Target, an SRPBCC domain-containing protein from an Anaerolineales bacterium: MRETMERRIRFQLDLKATPEEVWDAWLTAHTFFAPESKIDARPGGAYEMYFDLAAAPGSRGGEGLVFLALQRPHLISFTWNAPPHLADVRPQHTHITVRLEPLANGTRLHFCEDGFGQGGQWEQRIEYFRRAWGKVILPRLAYRFDKGPVDWAHPPDLDAYVDLVTEIRE

Starting antibody Fv, numbered sequentially along each chain: VH: QVQLQESGPGLVKPSETLSLTCSISGVSDEFIDVSWIRQSPGKGLEWIGYIEEIGNSNYNPSLKSRLTISVDTSKNQFSLKITSVTAADTAVYYCASLGPRRRKGFAYWGQGTPVTVSS VL: EIVLTQSPATLSVSPGGRASLSCRASQSVDDYLSWYQQKPGQAPRLVIYGASNRATDISPRFSGSRSGTDFNLTISRMQSGDFAVYFCQQIYRFPWTFGQGTKLEIK

A model of the two together, with the target as the first chain:
């Protein structure tokens, strides 16, 4: 039995949209990801998500983050951080890769986050985002393609979409 | 089962800060939301604000300038702060949640905690 | 801001009778309307969500309905535990708002 192994968060989601439409949705992040964002769509450009608009800058969500690769329509890759309350690990970024596989009637999205550390707040960091991606953000992407952009005036009902997101165990 | 419990001082002096905590249990692998709601004689039920564990929030405009709502998922705690309180802030304070399925109604409520603003 | 107007303010019903409580929204809330029961000294309890769905453990004697912006809560065969204050609430658009309440009392 191995003593250590790199931990990853992996999901799969099938969408009734073309790879181009799904790829472009990651650049219109206000439609599913966060109510506000800062996006400069180039390698090294900003990719920031502001969830808590009442908080001070630096404590609003995904901040100080950048794109790594942009290969439309197949690949988006960017850095990610811990939520503000996990302050010990928030300065250490992780890596997200979104890959889009064409299907006959849509797209299969492959999501992977890696680059997690060990010890301290890392266990809480992994568990937070397993739930955040799997139960909230990726289901909202499915919602967005079925019902239209999220209306931040009220929480969307995600009940029909949560089960569309499949966690991939290693 | 999801359970919510408010805690904090029952008496606050005018001009000071009201500070409450909502503790959550019974949620293992789901994200939930919390709203703060207060009930005063003569004003009925007033929604104060909403926050999700992911951080998405919204505040009642009538209180927004004095209001902070926050979450610490590592402690399963949500917080409410209202600055510069007056007698008008005297109420029973509740935390409430739509629950993991995000049904169209507050399925879960704390027992409520009375707060009096008095000299 | 969406205003919810409940009527009547007080409704007297004999045990075993039928109560009908009204909530009118000042603009569309779709089906994002809920009903709560509150007894003295207790937190509100969800009775109906999504305009017409009963919450967990709520008797089939309770039913909710919608016609446009008009919503009703109906309680049949009234029992002693049903006499309480009832509030409607919308969660369609921030700020979320409650109605002022209807007190349902024994006749």
């Amino acid at each position: 039995m191995r003593e250590t192994m790199e931990r990853r968060i992996r999901f799969q989601l099938d969408l009734k949209a073309t790879p181009e439409e799904v790829w472009d949705a990651w650049l219109t992040a206000h439609t599913f990801f966060a109510p506000e964002s800062k996006i400069d769509a180039r390698p090294g450009g900003a990719y920031e998500m502001y969830f808590d608009l009442a908080a001070a800058p630096g404590s609003r969500g995904g901040e100080g983050l950048v794109f790594l690769a942009l290969q439309r329509p197949h690949l988006i890759s960017f850095t990610w951080n811990a939520p503000p309350h996990l302050a010990d690990v928030r300065p250490q970024h992780t890596h997200i890769t979104v890959r889009l596989e064409p299907l006959a009637n849509g797209t299969r999205l492959h999501f992977c986050e890696d680059g997690f550390g060990q010890g301290g707040q890392w266990e809480q960091r992994i568990e937070y985002f397993r739930r955040a991606w799997g139960k909230v953000i990726l289901p909202r992407l499915a919602y967005r393609f079925d019902k239209g952009p999220v209306d931040w005036a009220h929480p969307p009902d995600l009940d029909a979409y949560v089960d569309l997101v499949t966690e991939i165990r290693e | 089962q999801v359970q919510l419990q408010e805690s904090g001082p029952g008496l606050v002096k005018p001009s000071e800060t009201l500070s409450l905590t909502c503790s959550i249990s019974g949620v293992s692998d789901e994200f939930i939301d919390v709203s703060w709601i207060r009930q005063s004689p003569g004003k009925g039920l007033e929604w104060i604000g909403y926050i999700e564990e992911i951080g998405n929030s919204n505040y009642n405009p009538s209180l927004k300038s004095r209001l902070t709502i926050s979450v610490d998922t590592s402690k399963n705690q949500f917080s409410l702060k209202i600055t510069s309180v007056t007698a008008a802030d005297t109420a029973v304070y509740y935390c409430a949640s739509l629950g993991p399925r995000r049904r169209k109604g507050f399925a879960y409520w704390g027992q409520g905690t009375p707060v009096t603003v008095s000299s | 801001e969406i205003v919810l107007t409940q009527s009547p303010a007080t409704l007297s019903v004999s045990p075993g009778g039928r109560a009908s409580l009204s909530c009118r929204a000042s603009q569309s809330v779709d089906d994002y309307l809920s009903w709560y029961q509150q007894k003295p000294g207790q937190a509100p309890r969800l009775v109906i969500y999504g305009a017409s769905n009963r919450a967990t453990d709520i008797s089939p004697r309770f039913s909710g309905s919608r016609s446009g912006t008009d919503f009703n809560l109906t309680i049949s065969r009234m029992q002693s535990g049903d006499f309480a204050v009832y509030f409607c609430q919308q969660i369609y658009r921030f700020p979320w708002t409650f109605g002022q309440g209807t007190k349902l009392e024994i006749k």

All structures and binding outcomes here were computed, not measured.

## Trial 1: heavy-chain Gly55 and Ser57

For methionine in place of heavy-chain Gly55 and proline in place of heavy-chain Ser57, the model expected binding to hold relative to the starting design, which served as the reference. Both original residues had hydrogen-bonded to target Asp52. Methionine instead lay against target Phe51 and Pro84, proline rested on Asp52, and heavy-chain Tyr59 took up a hydrogen bond to that aspartate. These gains may have balanced the lost polar contacts.

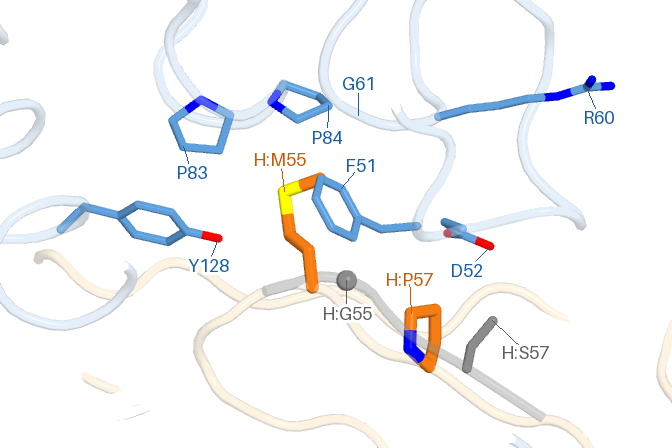
Heavy-chain Gly55 to methionine and Ser57 to proline near target Phe51, Asp52 and Pro84, with old side chains gray, new ones orange and target residues blue. Here and below, any dashes link polar atoms that lie close in one sampled model; only those that persist from model to model count as bonds in the text.

## Trial 2: heavy-chain Phe31 and light-chain Ile91

Leucine in place of heavy-chain Phe31, with glycine in place of light-chain Ile91, was predicted to be equivalent to the reference. The phenylalanine had covered target Tyr128, Arg131, Ala132 and Val136, whereas the smaller leucine reached only Arg131 and Val136. The isoleucine had merely grazed target His154. The contacts did not explain why reduced packing was tolerated, and neither substitution was kept.

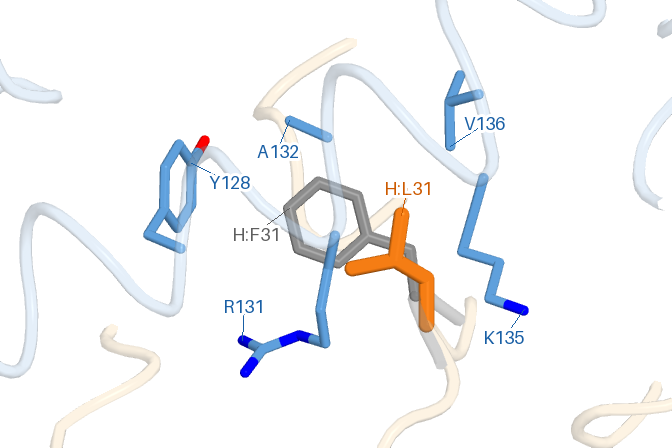
Heavy-chain Phe31 to leucine, beside target Tyr128, Arg131, Ala132 and Val136.

## Trial 3: light-chain Phe94

The modeled complex suggested that tyrosine in place of light-chain Phe94 left binding about the same as the reference. Either ring sat against target Ala153, although the backbone hydrogen bond to that residue disappeared with tyrosine. The added hydroxyl found no evident partner, and phenylalanine stayed.

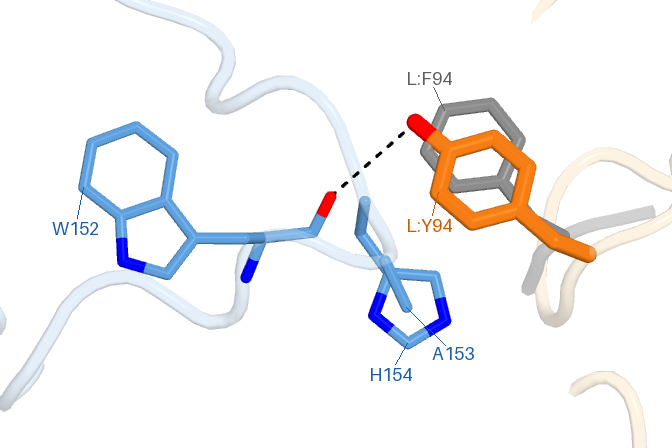
Light-chain Phe94 to tyrosine, beside target Trp152, Ala153 and His154.

## Trial 4: light-chain Arg93

With tryptophan in place of light-chain Arg93, binding was expected to fall below the reference. A salt bridge to target Asp151 gave way to packing against target His154, and neighboring light-chain Phe94 lost its backbone hydrogen bond to target Ala153. The bulky, neutral ring apparently did not make up for those polar contacts.

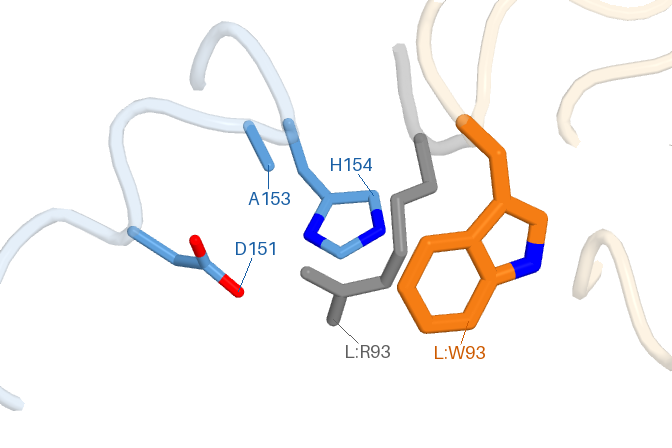
Light-chain Arg93 to tryptophan, near target Asp151, Ala153 and His154.

## Trial 5: heavy-chain Ser57 and light-chain Tyr92

Arginine in place of heavy-chain Ser57, with leucine in place of light-chain Tyr92, gave weaker predicted binding than the reference. Arginine replaced serine's hydrogen bond to target Asp52 with a salt bridge. Leucine, however, only brushed target His154, which tyrosine had held through packing and a backbone hydrogen bond. The backbone bond from light-chain Phe94 to target Ala153 also went. The light-chain losses offered a plausible cause, though neither substitution was tested alone.

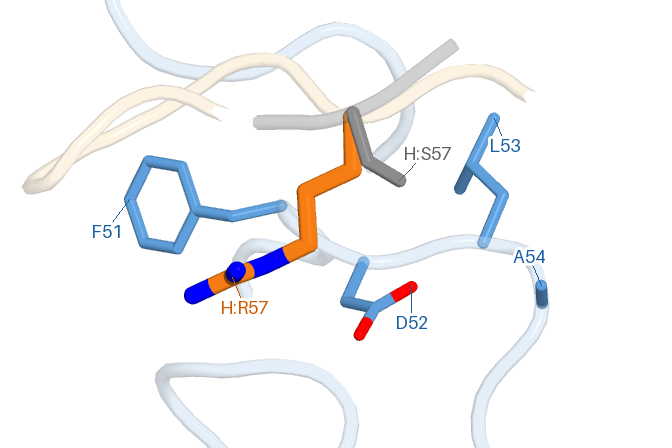
Heavy-chain Ser57 to arginine, near target Phe51, Asp52 and Ala54.

## Trial 6: heavy-chain Gly55 and light-chain Arg93

Modeling suggested that lysine in place of heavy-chain Gly55, with isoleucine in place of light-chain Arg93, greatly loosened binding relative to the reference. Glycine had shared a backbone hydrogen bond with target Asp52, and arginine had paired with target Asp151. The variant could not be placed reliably on the target, so disruption of these anchors remained only a possible explanation.

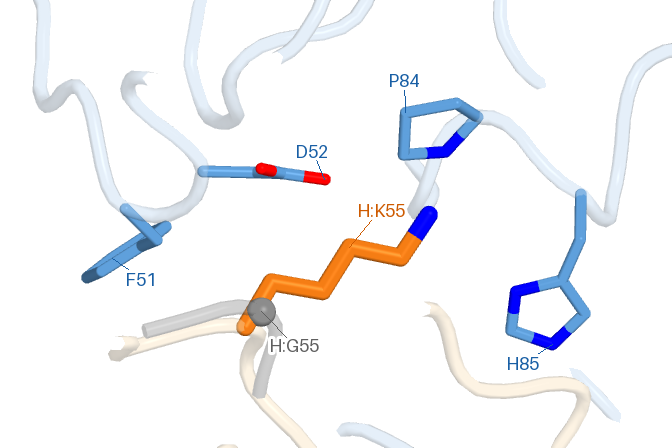
Heavy-chain Gly55 to lysine, shown with target Phe51, Asp52, Pro84 and His85.

## Trial 7: heavy-chain Ile51 and Gly55

For tryptophan in place of heavy-chain Ile51 and tyrosine in place of heavy-chain Gly55, the model expected binding to drop from the reference. Tryptophan made no lasting contact where isoleucine had skimmed target Asp52. Tyrosine traded glycine's backbone bond for packing against target Phe51, Pro83 and Pro84, while heavy-chain Glu30 and Phe31 lost their hold on target Arg131. The added bulk may have shifted the neighboring loops.

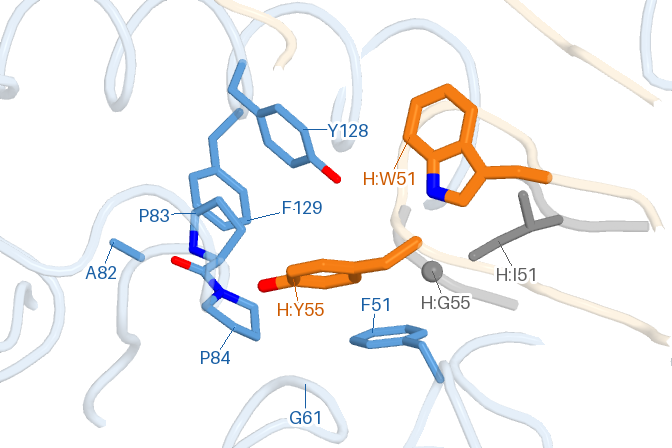
Heavy-chain Gly55 to tyrosine and Ile51 to tryptophan, with target Phe51, Pro83 and Pro84.

## Trial 8: heavy-chain Asn56

Glutamine in place of heavy-chain Asn56 was predicted to bind more strongly than the reference. Asparagine had leaned on target Trp152. Glutamine kept that contact, reached target Pro35 and Phe51, and hydrogen-bonded to target Arg140, which lost its salt bridge to heavy-chain Glu52. The extra methylene probably let the side chain fill this largely nonpolar site better. This design became the reference.

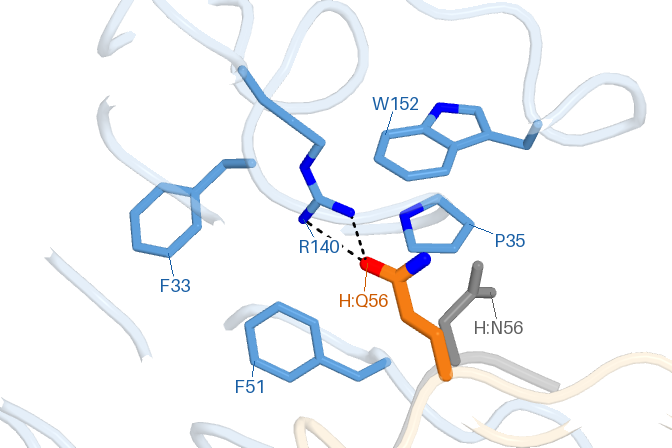
Heavy-chain Asn56 to glutamine, among target Pro35, Phe51, Arg140 and Trp152.

## Trial 9: heavy-chain Glu30 and Glu53

In the modeled complex, glycine in place of heavy-chain Glu30 and isoleucine in place of heavy-chain Glu53 left binding level with the new reference. Glycine lost the backbone hydrogen bond to target Arg131. Isoleucine kept the backbone bond to target Tyr128 but exchanged a salt bridge with Arg131 for packing on target Arg131 and Ala132. Heavy-chain Ile32 gained contacts along this helical stretch as heavy-chain Phe31 shed some, suggesting an even trade. Neither substitution was retained.

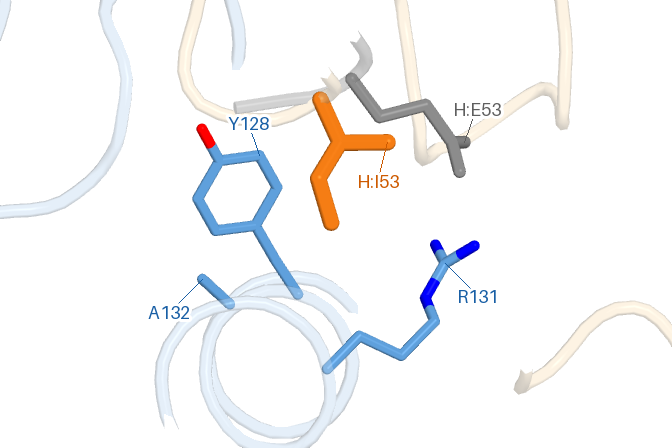
Heavy-chain Glu53 to isoleucine, beside target Tyr128, Arg131 and Ala132.

## Trial 10: heavy-chain Glu52

For lysine in place of heavy-chain Glu52, the model expected binding to fall far below the reference. Glutamate had only lightly touched target Val136 and Arg140, and lysine found no stable partner. Elsewhere, heavy-chain Arg101 lost its salt bridge to target Asp159, and light-chain Trp96 left target Pro155. A positive charge near Arg140 was probably repulsive, suggesting that charge mattered even where direct contact was faint.

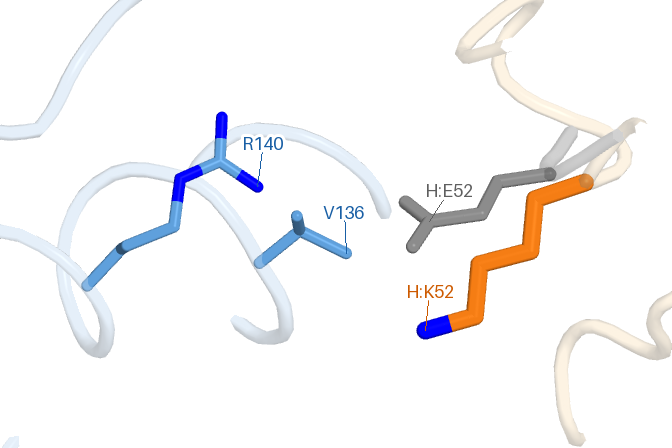
Heavy-chain Glu52 to lysine, near target Val136 and Arg140.

## Trial 11: heavy-chain Ser57 and Arg102

Lysine in place of heavy-chain Ser57, with glutamate in place of heavy-chain Arg102, was computed to bind more weakly than the reference. Lysine turned the hydrogen bond to target Asp52 into a salt bridge, but heavy-chain Gln56 lost its contacts with target Pro35 and Arg140. Glutamate, like the arginine before it, grazed target Asp157, now bringing like charges together. Either effect could have contributed. As in trial 5, a salt bridge to Asp52 did not ensure a gain.

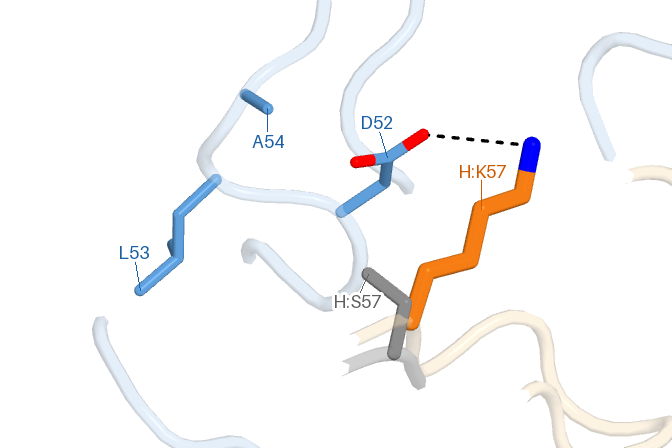
Heavy-chain Ser57 to lysine, beside target Asp52, Leu53 and Ala54.

## Trial 12: heavy-chain Ile32 and Ile54

The modeled complex suggested that tyrosine in place of heavy-chain Ile32, with leucine in place of heavy-chain Ile54, tightened binding over the reference. Position 32 had no persistent target contact before or after. Leucine retained target Phe51 and Ile137 and added packing against target Tyr128 and Phe129, though isoleucine's backbone bond to Tyr128 was lost. Branching farther from the backbone may have suited this aromatic patch, but leucine's effect was not isolated.

Heavy-chain Arg101 and Arg103 also gained contacts with target Leu158 and Asp159, respectively, while heavy-chain Gln56 and Ser57 lost hydrogen bonds. Both substitutions were carried forward.

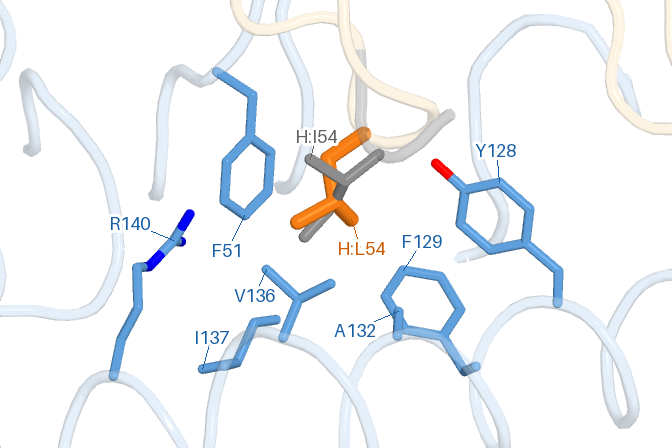
Heavy-chain Ile54 to leucine, among target Phe51, Tyr128, Phe129 and Ile137.

## Trial 13: heavy-chain Gln56 and Phe106

With methionine in place of heavy-chain Gln56 and leucine in place of heavy-chain Phe106, binding was expected to rise above the reference. Glutamine by then packed only against target Trp152. Methionine kept that contact and recovered target Pro35 and Phe51, consistent with a flexible, nonpolar side chain fitting among rings. Neither residue at position 106 steadily touched the target, but heavy-chain Leu98 and Arg101 in the same loop gained packing on target Pro155 and Val162, so an indirect contribution was possible. Both substitutions entered the reference.

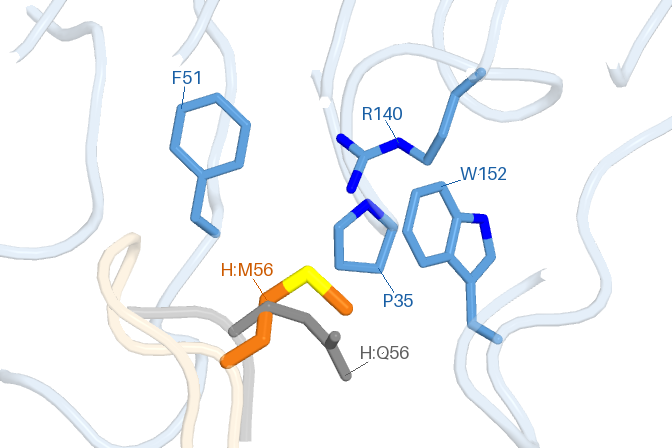
Heavy-chain Gln56 to methionine, among target Pro35, Phe51, Arg140 and Trp152.

## Trial 14: heavy-chain Phe31 and Leu106

Leucine in place of heavy-chain Phe31, with phenylalanine in place of heavy-chain Leu106, gave far weaker predicted binding than the reference. Leucine retained target Val136 but lost target Tyr128, Arg131 and Ala132. Position 106 still made no steady contact, yet heavy-chain Tyr50 and Leu98 came away from target Pro155, and heavy-chain Glu30 lost a salt bridge to target Lys135. Because leucine at position 31 had been tolerated in trial 2, the drop may have reflected the reversion at 106, the changed surroundings, or both.

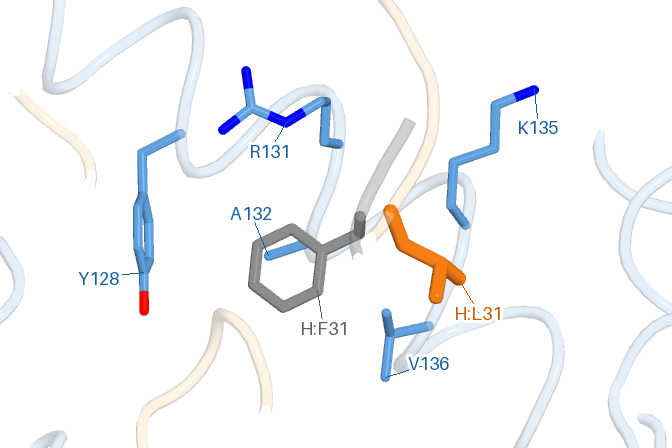
Heavy-chain Phe31 to leucine, near target Tyr128, Arg131, Lys135 and Val136.

## Final design and target preferences

The best design came from trial 13: VH: QVQLQESGPGLVKPSETLSLTCSISGVSDEFYDVSWIRQSPGKGLEWIGYIEELGMSNYNPSLKSRLTISVDTSKNQFSLKITSVTAADTAVYYCASLGPRRRKGLAYWGQGTPVTVSS VL: EIVLTQSPATLSVSPGGRASLSCRASQSVDDYLSWYQQKPGQAPRLVIYGASNRATDISPRFSGSRSGTDFNLTISRMQSGDFAVYFCQQIYRFPWTFGQGTKLEIK

It carried heavy-chain Tyr32, Leu54, Met56 and Leu106 with an unchanged light chain. Its interface was confidently modeled, and its predicted binding was far stronger than the starting design's.

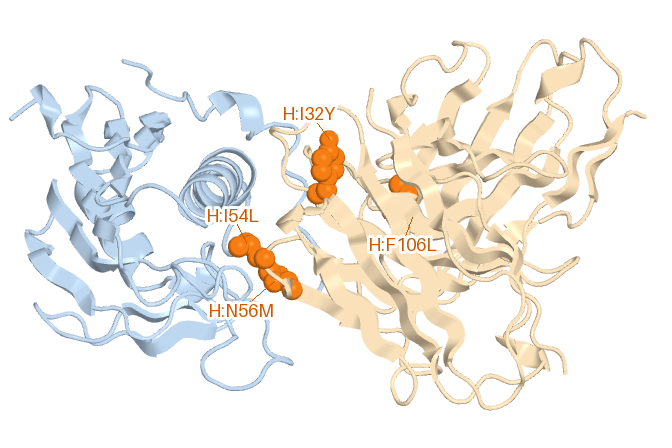
The final complex, with the target pale blue, the binder pale orange and side chains that differ from the start as orange spheres.

The predictions favored a nonpolar center on the heavy chain: leucine at 54 against target Phe51, Tyr128 and Ile137, methionine at 56 among target Pro35, Phe51 and Trp152, and phenylalanine at 31 across the helical surface from target Tyr128 to Val136. Heavy-chain Tyr32 and Leu106 accompanied gains, although their own contributions remained unresolved.

Complementary charges surrounded this center. Heavy-chain Glu30 and Glu53 paired with target Lys135 and Arg131, though these glutamates could be replaced together without a predicted penalty. Heavy-chain Arg101 and Arg103 both paired with target Asp159. The target's Ala153 to Pro155 loop was held largely by aromatic side chains: light-chain Tyr32, Tyr92, Phe94 and Trp96, and heavy-chain Tyr50.

The clearest things to avoid, by prediction, were lysine at heavy-chain 52 and tryptophan in place of light-chain Arg93. Paired substitutions argued less directly against lysine or tyrosine at heavy-chain 55, long basic side chains at heavy-chain 57, an acid at heavy-chain 102, and removal of the ring at light-chain 92.